# Side-chain replacements in an antibody Fv designed against a 4Fe-4S dicluster protein

The target was a 4Fe-4S dicluster domain-containing protein from Intestinimonas butyriciproducens.

Target sequence: MKYAKTVDPACTELSVCQDCGLCIARCPMDIPIPDMLLIYQRYRSEGESALSTLNTRDFPAYPIDCIECGACSSVCPKQFDPANVIREMAIVRCI

Starting Fv, with heavy (H:) and light (L:) chains each numbered sequentially: VH: QVQLVQSGAEVKKPGESLKISCKGSGYTFTKSAIGWVRQKPGKGLEWVGIIAIMRSKTRYSPSFQGLVTFSADKSSSTAYLQWSSLQASDTAIYYCARWISPFDEEYEDVWGQGTTVTVSS VL: QSVLTQPPSASGTPGQRVTISCSGGSSNSDIDGVNWYQQLPATAPKLLIYNNNKRASGVSDRFSGSKSGTSASLAISGLQSVDEADYFCAAWDPSLRDYLFGGGTKLTVL

Predicted structure:
Amino acid sequence: MKYAKTVDPACTELSVCQDCGLCIARCPMDIPIPDMLLIYQRYRSEGESALSTLNTRDFPAYPIDCIECGACSSVCPKQFDPANVIREMAIVRCI
Amino acid sequence: QVQLVQSGAEVKKPGESLKISCKGSGYTFTKSAIGWVRQKPGKGLEWVGIIAIMRSKTRYSPSFQGLVTFSADKSSSTAYLQWSSLQASDTAIYYCARWISPFDEEYEDVWGQGTTVTVSS
Amino acid sequence: QSVLTQPPSASGTPGQRVTISCSGGSSNSDIDGVNWYQQLPATAPKLLIYNNNKRASGVSDRFSGSKSGTSASLAISGLQSVDEADYFCAAWDPSLRDYLFGGGTKLTVL
Repeated sequence: MKYAKTVDPACTELSVCQDCGLCIARCPMDIPIPDMLLIYQRYRSEGESALSTLNTRDFPAYPIDCIECGACSSVCPKQFDPANVIREMAIVRCI
Repeated sequence: QVQLVQSGAEVKKPGESLKISCKGSGYTFTKSAIGWVRQKPGKGLEWVGIIAIMRSKTRYSPSFQGLVTFSADKSSSTAYLQWSSLQASDTAIYYCARWISPFDEEYEDVWGQGTTVTVSS
Repeated sequence: QSVLTQPPSASGTPGQRVTISCSGGSSNSDIDGVNWYQQLPATAPKLLIYNNNKRASGVSDRFSGSKSGTSASLAISGLQSVDEADYFCAAWDPSLRDYLFGGGTKLTVL
């Protein structure tokens, strides 16, 4: 998948995410983007077992609910590409 | 081939209810979202909202919030748009469209043929 | 209700390049990921361009999109009579929490 190859969140340190919530407020589907980025970081370091959090925690929305609007990426002050992260999580876990 | 087929034209009176359908075929319906778009006679396009099918997650345009309801039946691959009380200003063509989603590798939308809804006394 | 701003009409002769502009509404220029749709007479719209400048599957490379500042543009090169249609820009507006279409541009091929 081209997006997974061109997005490398490991190069964009998630420890600098201030959990500012700007992306949450702008997501049309109410996906809690900061929570997803944290899960994704663990997935990259620990493997697919980290994604089991998507099945066990109750979130208002999930990566599979994404409609590809790009609003989260355009508003992120740390210049993450959270839209591509959400896309990859949806594809890998189907949730 | 990927296809969306909508239910037929409707003629209704103000205050009546209506439920129109949009049936998808040729693709995995649950890995998609269905957007609804209105076009009044001689006017441009208006977004009504969207439903992400797998979890039935909805987002309505603020202009339609509380006025319409989306639903879907996964077993029949059919999405629905519903009014509880039609107004004359609801007269329009209503399109359903398969929206871009994480699973859309070709970035190609698919539209239904439209359902004409006429509301008049 | 807010709409994106487009010229109501555009025209050109076969073989020319035509551009159609799209900008934010009166109160909000916070749009990105602009899509462009073609609507032929009496038919459903069809996606031409998504995410500012990417062509949808099966769309001719005569169609291109761009965005500069708060303005987006659709360009049609090598204009053909079959390009005569209405063209709409569209984008998600995070501030309004609404998906906005432009008012549409009727393209005439002379």

All structures and binding effects described here are model predictions, and experiments might show otherwise.

## CDR-H3 and the light-chain framework

In comparison to the starting design, the first parent sequence, the candidate carrying H:Tyr107 to Arg showed no change in predicted affinity. The CDR-H3 tyrosine had only grazed Arg87 of the target (target residues carry no prefix). The arginine formed a salt bridge with Glu68 but also lay near the positive charge of Arg87, so attraction and repulsion may have cancelled. H:Ile100 also lost its packing on Glu68, and H:Phe103 on Ile91.

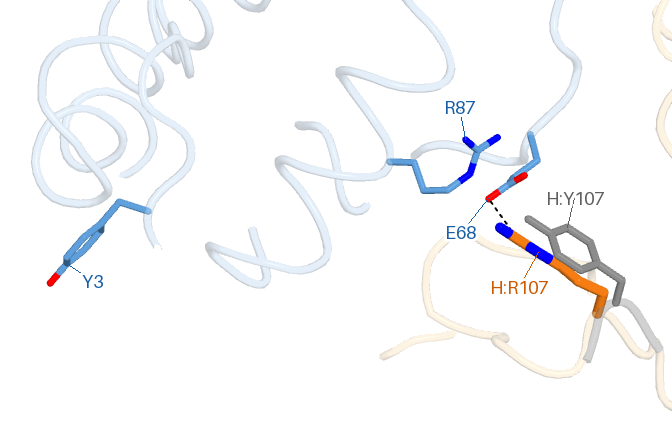
H:Tyr107 to Arg near Tyr3, Glu68 and Arg87, with the old side chain in gray, the new one in orange and target residues in blue. These views use one predicted model apiece and draw its polar contacts as dashes; a bond that most other predictions lack is treated as absent in the text.

With H:Pro102 to Ala and H:Phe103 to Pro together, predicted affinity was retained. In the parent, this part of CDR-H3 lay against a largely nonpolar surface, the proline on Cys66, Glu68, Arg87 and Ala90, and the phenylalanine on Ile64, Ala90, Ile91 and Cys94. The alanine made no stable contact, and the new proline only brushed Tyr3. The contacts did not explain why losing so much packing was tolerated.

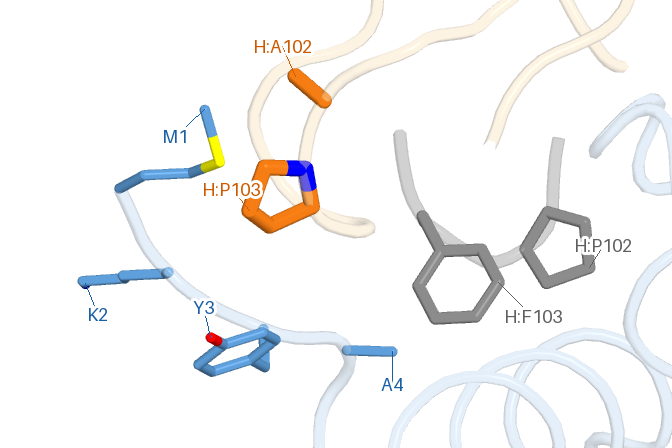
H:Pro102 to Ala and H:Phe103 to Pro near Met1, Lys2, Tyr3 and Ala4, with the old binder laid onto the new pose.

The framework replacement L:Tyr50 to Ala tended to leave modelled binding alone. Neither residue held a contact with the target, which suggested that the ring contributed little, although H:Arg55 stopped packing on Asp65.

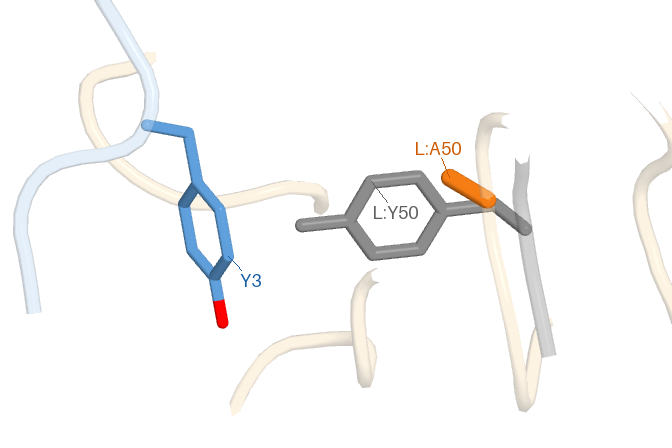
L:Tyr50 to Ala, shown with Tyr3 of the target.

## CDR-H2 and the target loop around Met29

When H:Arg59 to Gln and L:Lys54 to Arg were engineered into the parent, the target was predicted to find it an unchanged partner. In CDR-H2, the glutamine kept the arginine's hydrogen bond to the backbone of Pro28 but, being neutral, lost the salt bridge with Asp30. That bridge may have been dispensable because H:Lys57 and L:Arg97 also paired with Asp30. The CDR-L2 replacement added only a glancing contact with Tyr3.

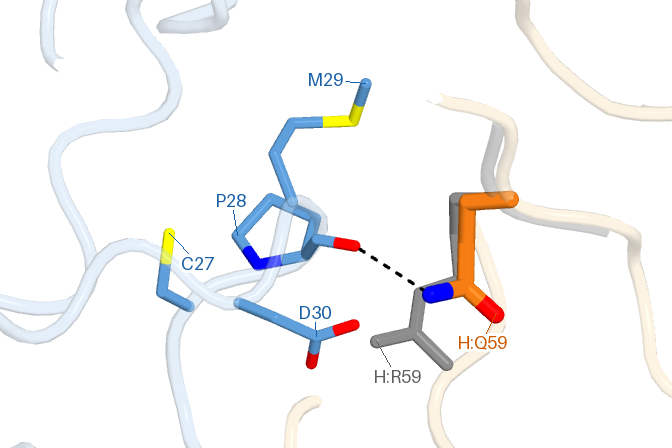
H:Arg59 to Gln beside Cys27, Pro28, Met29 and Asp30.

Relative to the parent, the candidate carrying H:Ile50 to Met and H:Glu105 to Asp showed a loss of predicted affinity. The methionine packed on Met29 and Ile67, as the CDR-H2 isoleucine had, while the aspartate in CDR-H3 went no further than brushing Lys2. However, H:Lys57 lost its salt bridge with Asp30, and H:Pro102 came away from Cys66 and Ala90. A longer, more flexible side chain at H:50 might have disturbed the fit, but this candidate alone could not separate the two replacements. Both were discarded.

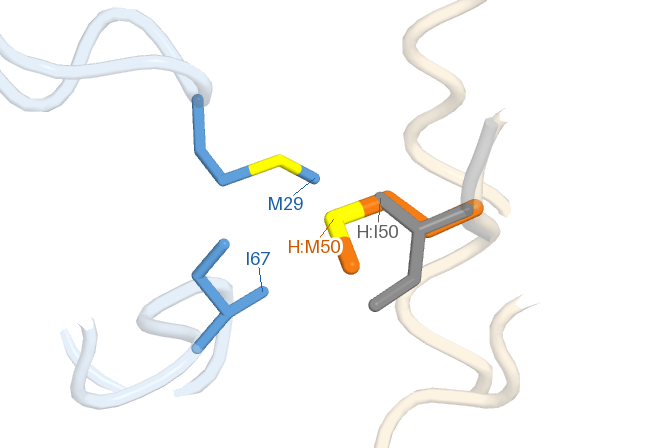
H:Ile50 to Met against Met29 and Ile67.

## CDR-L1 and further positions in CDR-H3

For L:Asp30 to Arg, computed affinity stayed at the level of the parent. Both side chains made only marginal contact with Arg26, so this CDR-L1 position was probably too loosely engaged for a charge reversal to matter. Nearby, L:Trp92 lost its packing on Cys69.

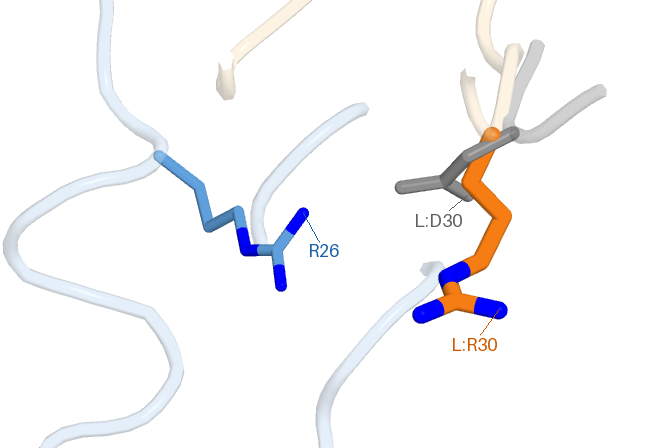
L:Asp30 to Arg near Arg26.

Another charge reversal, H:Glu106 to Lys in CDR-H3, had little effect on predicted binding. Neither residue engaged the target, which probably explained the tolerance. Around it, H:Pro102 exchanged packing on Cys66 for Ile91, and H:Arg55 lost its packing on Asp65.

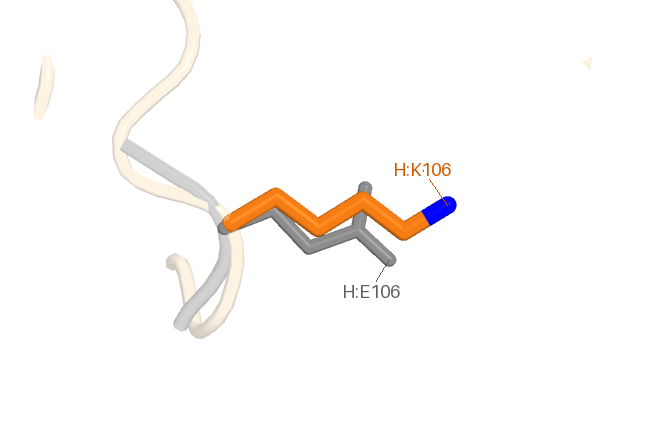
H:Glu106 to Lys, with no target residue close enough to be drawn.

With H:Tyr107 to Lys, the Fv was expected to be neither a tighter nor a looser partner. Like the arginine before it, the lysine traded a faint contact with Arg87 for a salt bridge to Glu68, while sitting close to the charge of Arg87. L:Trp92 also lost contact with Cys69. The two cations together suggested that pairing with Glu68 from this position offered little net benefit.

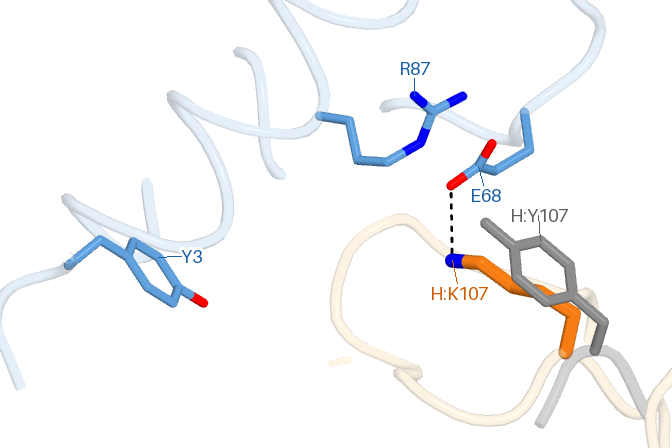
H:Tyr107 to Lys near Tyr3, Glu68 and Arg87.

Compared with the parent, the candidate bearing H:Asp104 to Phe showed no shift in predicted affinity. The ring found no target surface to cover, just as the aspartate had found no partner. Changes elsewhere may have balanced out: H:Trp99 gained a hydrogen bond to the Ile67 backbone, H:Pro102 moved from Cys66 and Ala90 to Ile91, and H:Arg55 no longer packed on Asp65.

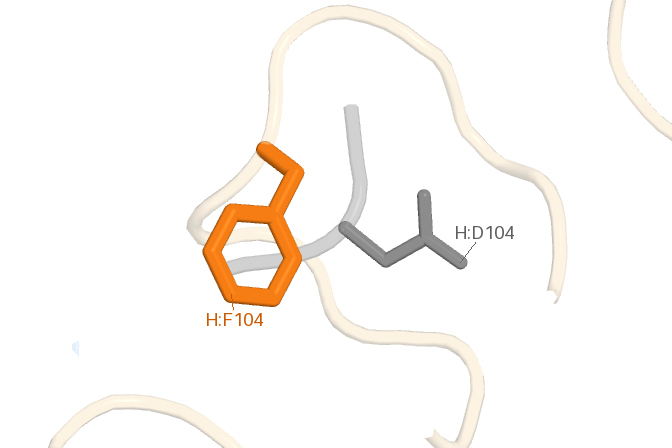
H:Asp104 to Phe, with no target residue near enough to be shown.

Predicted affinity was also maintained with L:Asp30 to Ile. The weak contact with Arg26 disappeared and nothing took its place. Acidic, basic and nonpolar residues had thus performed alike here, as would be expected at the rim of an interface.

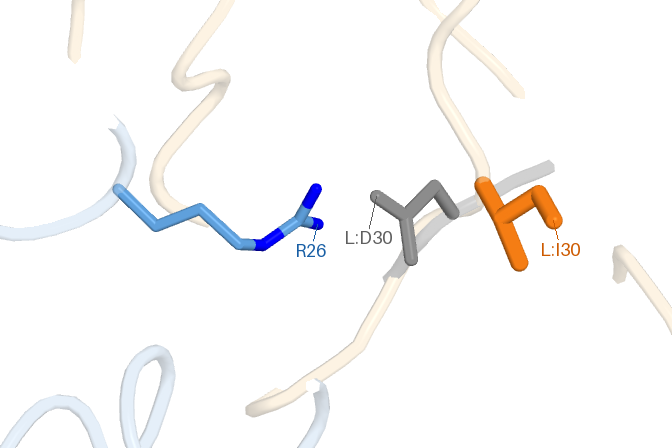
L:Asp30 to Ile, shown with Arg26.

The replacement H:Pro102 to Glu left modelled binding much as it was. The glutamate gave up the proline's packing and merely grazed Glu68. In the altered pose, H:Ser101 hydrogen-bonded to Glu68 and H:Phe103 reached Ala83, while packing was lost between H:Phe103 and Ile64, H:Ile100 and Glu68, and H:Ile50 and Met29. As with the earlier alanine, the proline appeared replaceable, perhaps because the loop could settle in more than one way.

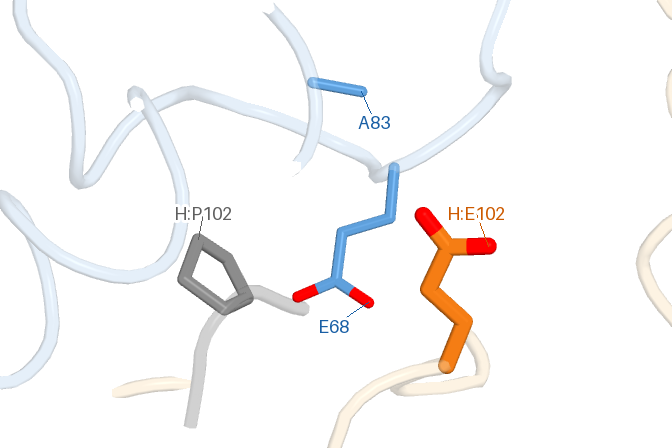
H:Pro102 to Glu near Glu68 and Ala83, with the old binder laid onto the new pose.

When H:Glu105 to Asp was introduced alone, the Fv remained an equivalent partner in the prediction. Neither acid made a lasting contact, although H:Tyr107 now packed on Arg87. The earlier loss therefore probably arose from H:Ile50 to Met, by itself or in combination with the aspartate.

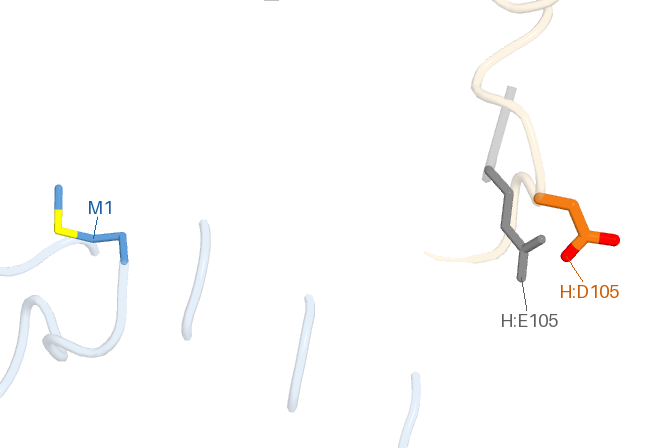
H:Glu105 to Asp, shown with Met1 of the target.

In comparison to the parent, still the starting design, the candidate carrying L:Asp32 to Gln showed a gain in predicted affinity. The CDR-L1 aspartate had scarcely reached Ser74, whereas the glutamine hydrogen-bonded to it and packed on Ala71. The extra methylene plausibly supplied the reach, and a neutral amide is less costly to bury against a small, uncharged patch than a carboxylate. This candidate became the parent sequence.

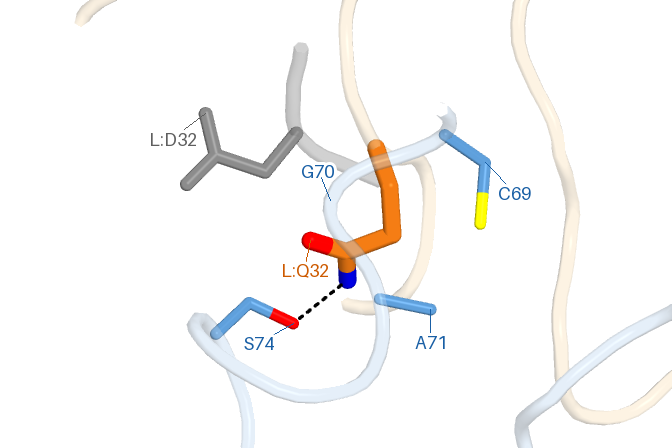
L:Asp32 to Gln beside Cys69, Gly70, Ala71 and Ser74.

## The heavy-chain loops around target Asp65

With H:Ala33 to His, predicted affinity improved over the new parent. The CDR-H1 alanine had only just touched Ile67. The histidine packed on Asp65 and Ile67 and hydrogen-bonded to the backbone of Cys66, suggesting that its ring filled spare room while satisfying a main-chain polar group. H:Arg55 lost its salt bridge and packing with Asp65 but reached Ile95, H:Ile50 came off Ile67, and the backbone of H:Asp104 gained a hydrogen bond to Arg87. The histidine was carried forward.

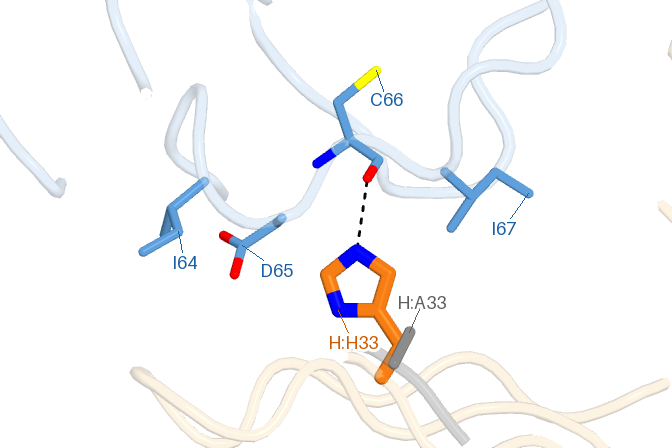
H:Ala33 to His against Ile64, Asp65, Cys66 and Ile67.

H:Ser101 to Gly, in CDR-H3, made no appreciable difference to modelled binding. Both residues lay only loosely against Cys66, Glu68 and Arg87, so the hydroxyl seemed to contribute little. H:Pro102 gained packing on Ile64, but the parent was kept.

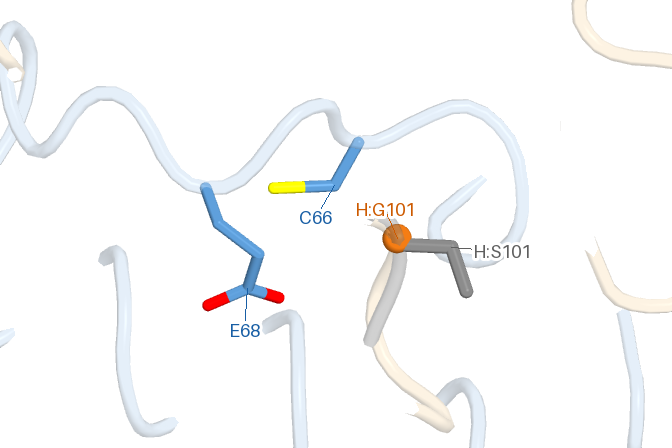
H:Ser101 to Gly near Cys66 and Glu68.

When H:Arg55 to Met and H:Asp109 to Leu were engineered in together, the target was predicted to find the Fv a tighter partner. The CDR-H2 arginine, no longer paired with Asp65, had been lying on Tyr62, Ile64 and Ile95. Methionine kept the packing on Tyr62 and Ile95, and may have suited that nonpolar surface by carrying no charge. Neither residue at H:109, in CDR-H3, contacted the target, but an indirect effect remained possible, so neither replacement could be credited alone.

Elsewhere, H:Lys31 now packed on Cys94 and H:Lys57 on Asp30, while H:His33 exchanged its packing on Ile67 for a hydrogen bond to the Asp65 backbone. The hydrogen bond from H:Asp104 to Arg87 was lost. Both replacements entered the parent sequence.

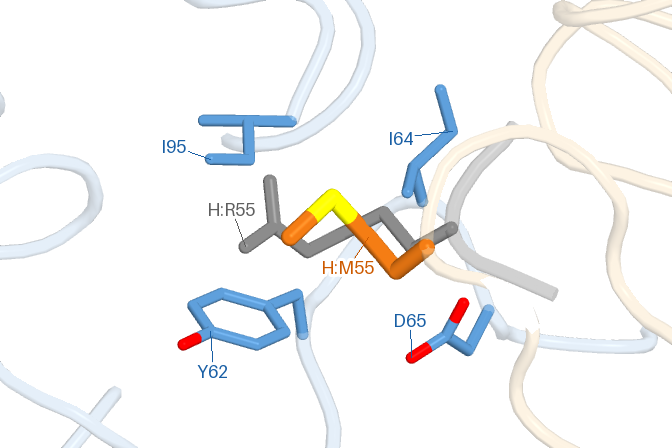
H:Arg55 to Met near Tyr62, Ile64, Asp65 and Ile95.

Against this parent, the candidate carrying H:His33 to Asn and H:Lys57 to Val showed a large loss of predicted affinity. The histidine had bonded to the backbone of Asp65 and Cys66. The CDR-H2 lysine had packed on Met29, Asp30, Ala61 and Asp65, formed a salt bridge with Asp30 and hydrogen-bonded to the Pro60 backbone. Valine offers neither that reach nor a charge, and asparagine is smaller than histidine. The complex could not be modelled with confidence, however, so the new contacts were unknown, as was each replacement's share in the loss. Neither was kept.

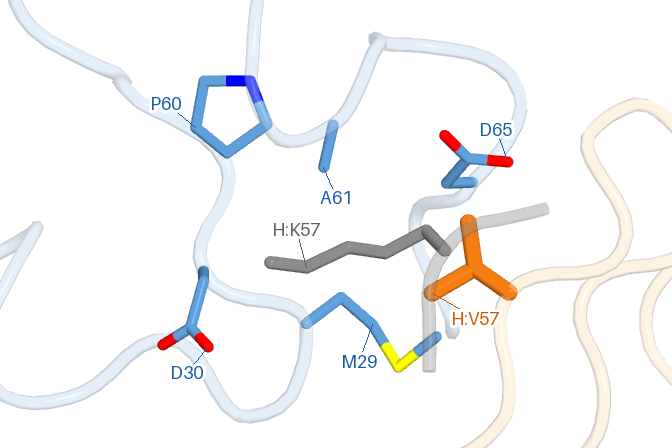
H:Lys57 to Val, shown with Met29, Asp30, Pro60, Ala61 and Asp65.

## The interface as a whole

The best design combined L:Asp32 to Gln, H:Ala33 to His, H:Arg55 to Met and H:Asp109 to Leu. It was predicted to bind far better than the starting Fv, and its interface was modelled with confidence.

Final sequence: VH: QVQLVQSGAEVKKPGESLKISCKGSGYTFTKSHIGWVRQKPGKGLEWVGIIAIMMSKTRYSPSFQGLVTFSADKSSSTAYLQWSSLQASDTAIYYCARWISPFDEEYELVWGQGTTVTVSS VL: QSVLTQPPSASGTPGQRVTISCSGGSSNSDIQGVNWYQQLPATAPKLLIYNNNKRASGVSDRFSGSKSGTSASLAISGLQSVDEADYFCAAWDPSLRDYLFGGGTKLTVL

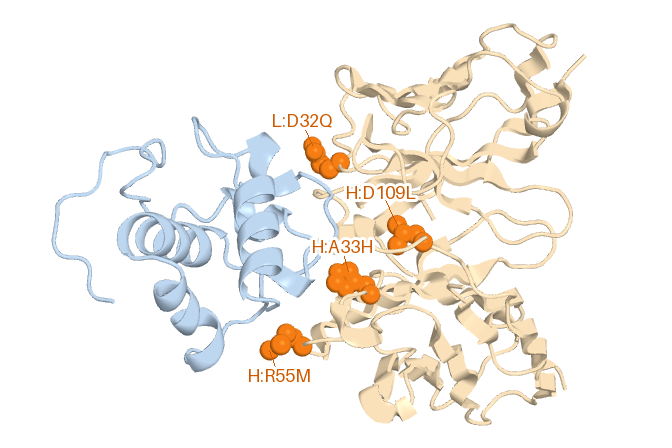
The final complex, with the target in pale blue, the binder in pale orange and the side chains that differ from the start as orange spheres.

The predictions favored a binder that gripped the target's loops at Arg26 to Asp30 and Pro60 to Cys69, often through their backbone. Central to this were a histidine at H:33, bonding to Asp65 and Cys66, and a long, positive side chain at H:57, reaching Asp30 and Pro60. H:Arg59 and L:Arg97 also paired with Asp30, although glutamine was tolerated at H:59, and L:Trp92 bonded to the Arg26 backbone while covering Pro28.

Around this core, the predictions favored a neutral amide long enough to reach Ala71 and Ser74 from L:32, and isoleucine at H:50 against Met29. Methionine at H:55 on Tyr62 and Ile95 was favored too, though it was tested only alongside leucine at H:109. H:Pro102 and H:Phe103 covered the helical surface from Arg87 to Ile91, yet proved replaceable in the starting design.

The changes to avoid were shortening H:33 and H:57 together and, less certainly, placing methionine at H:50. Little was predicted to come from a cation at H:107, where Arg87 lay close to its partner Glu68, or from changing charge or bulk at L:30, L:50, H:104 and H:106, which hardly met the target when tested.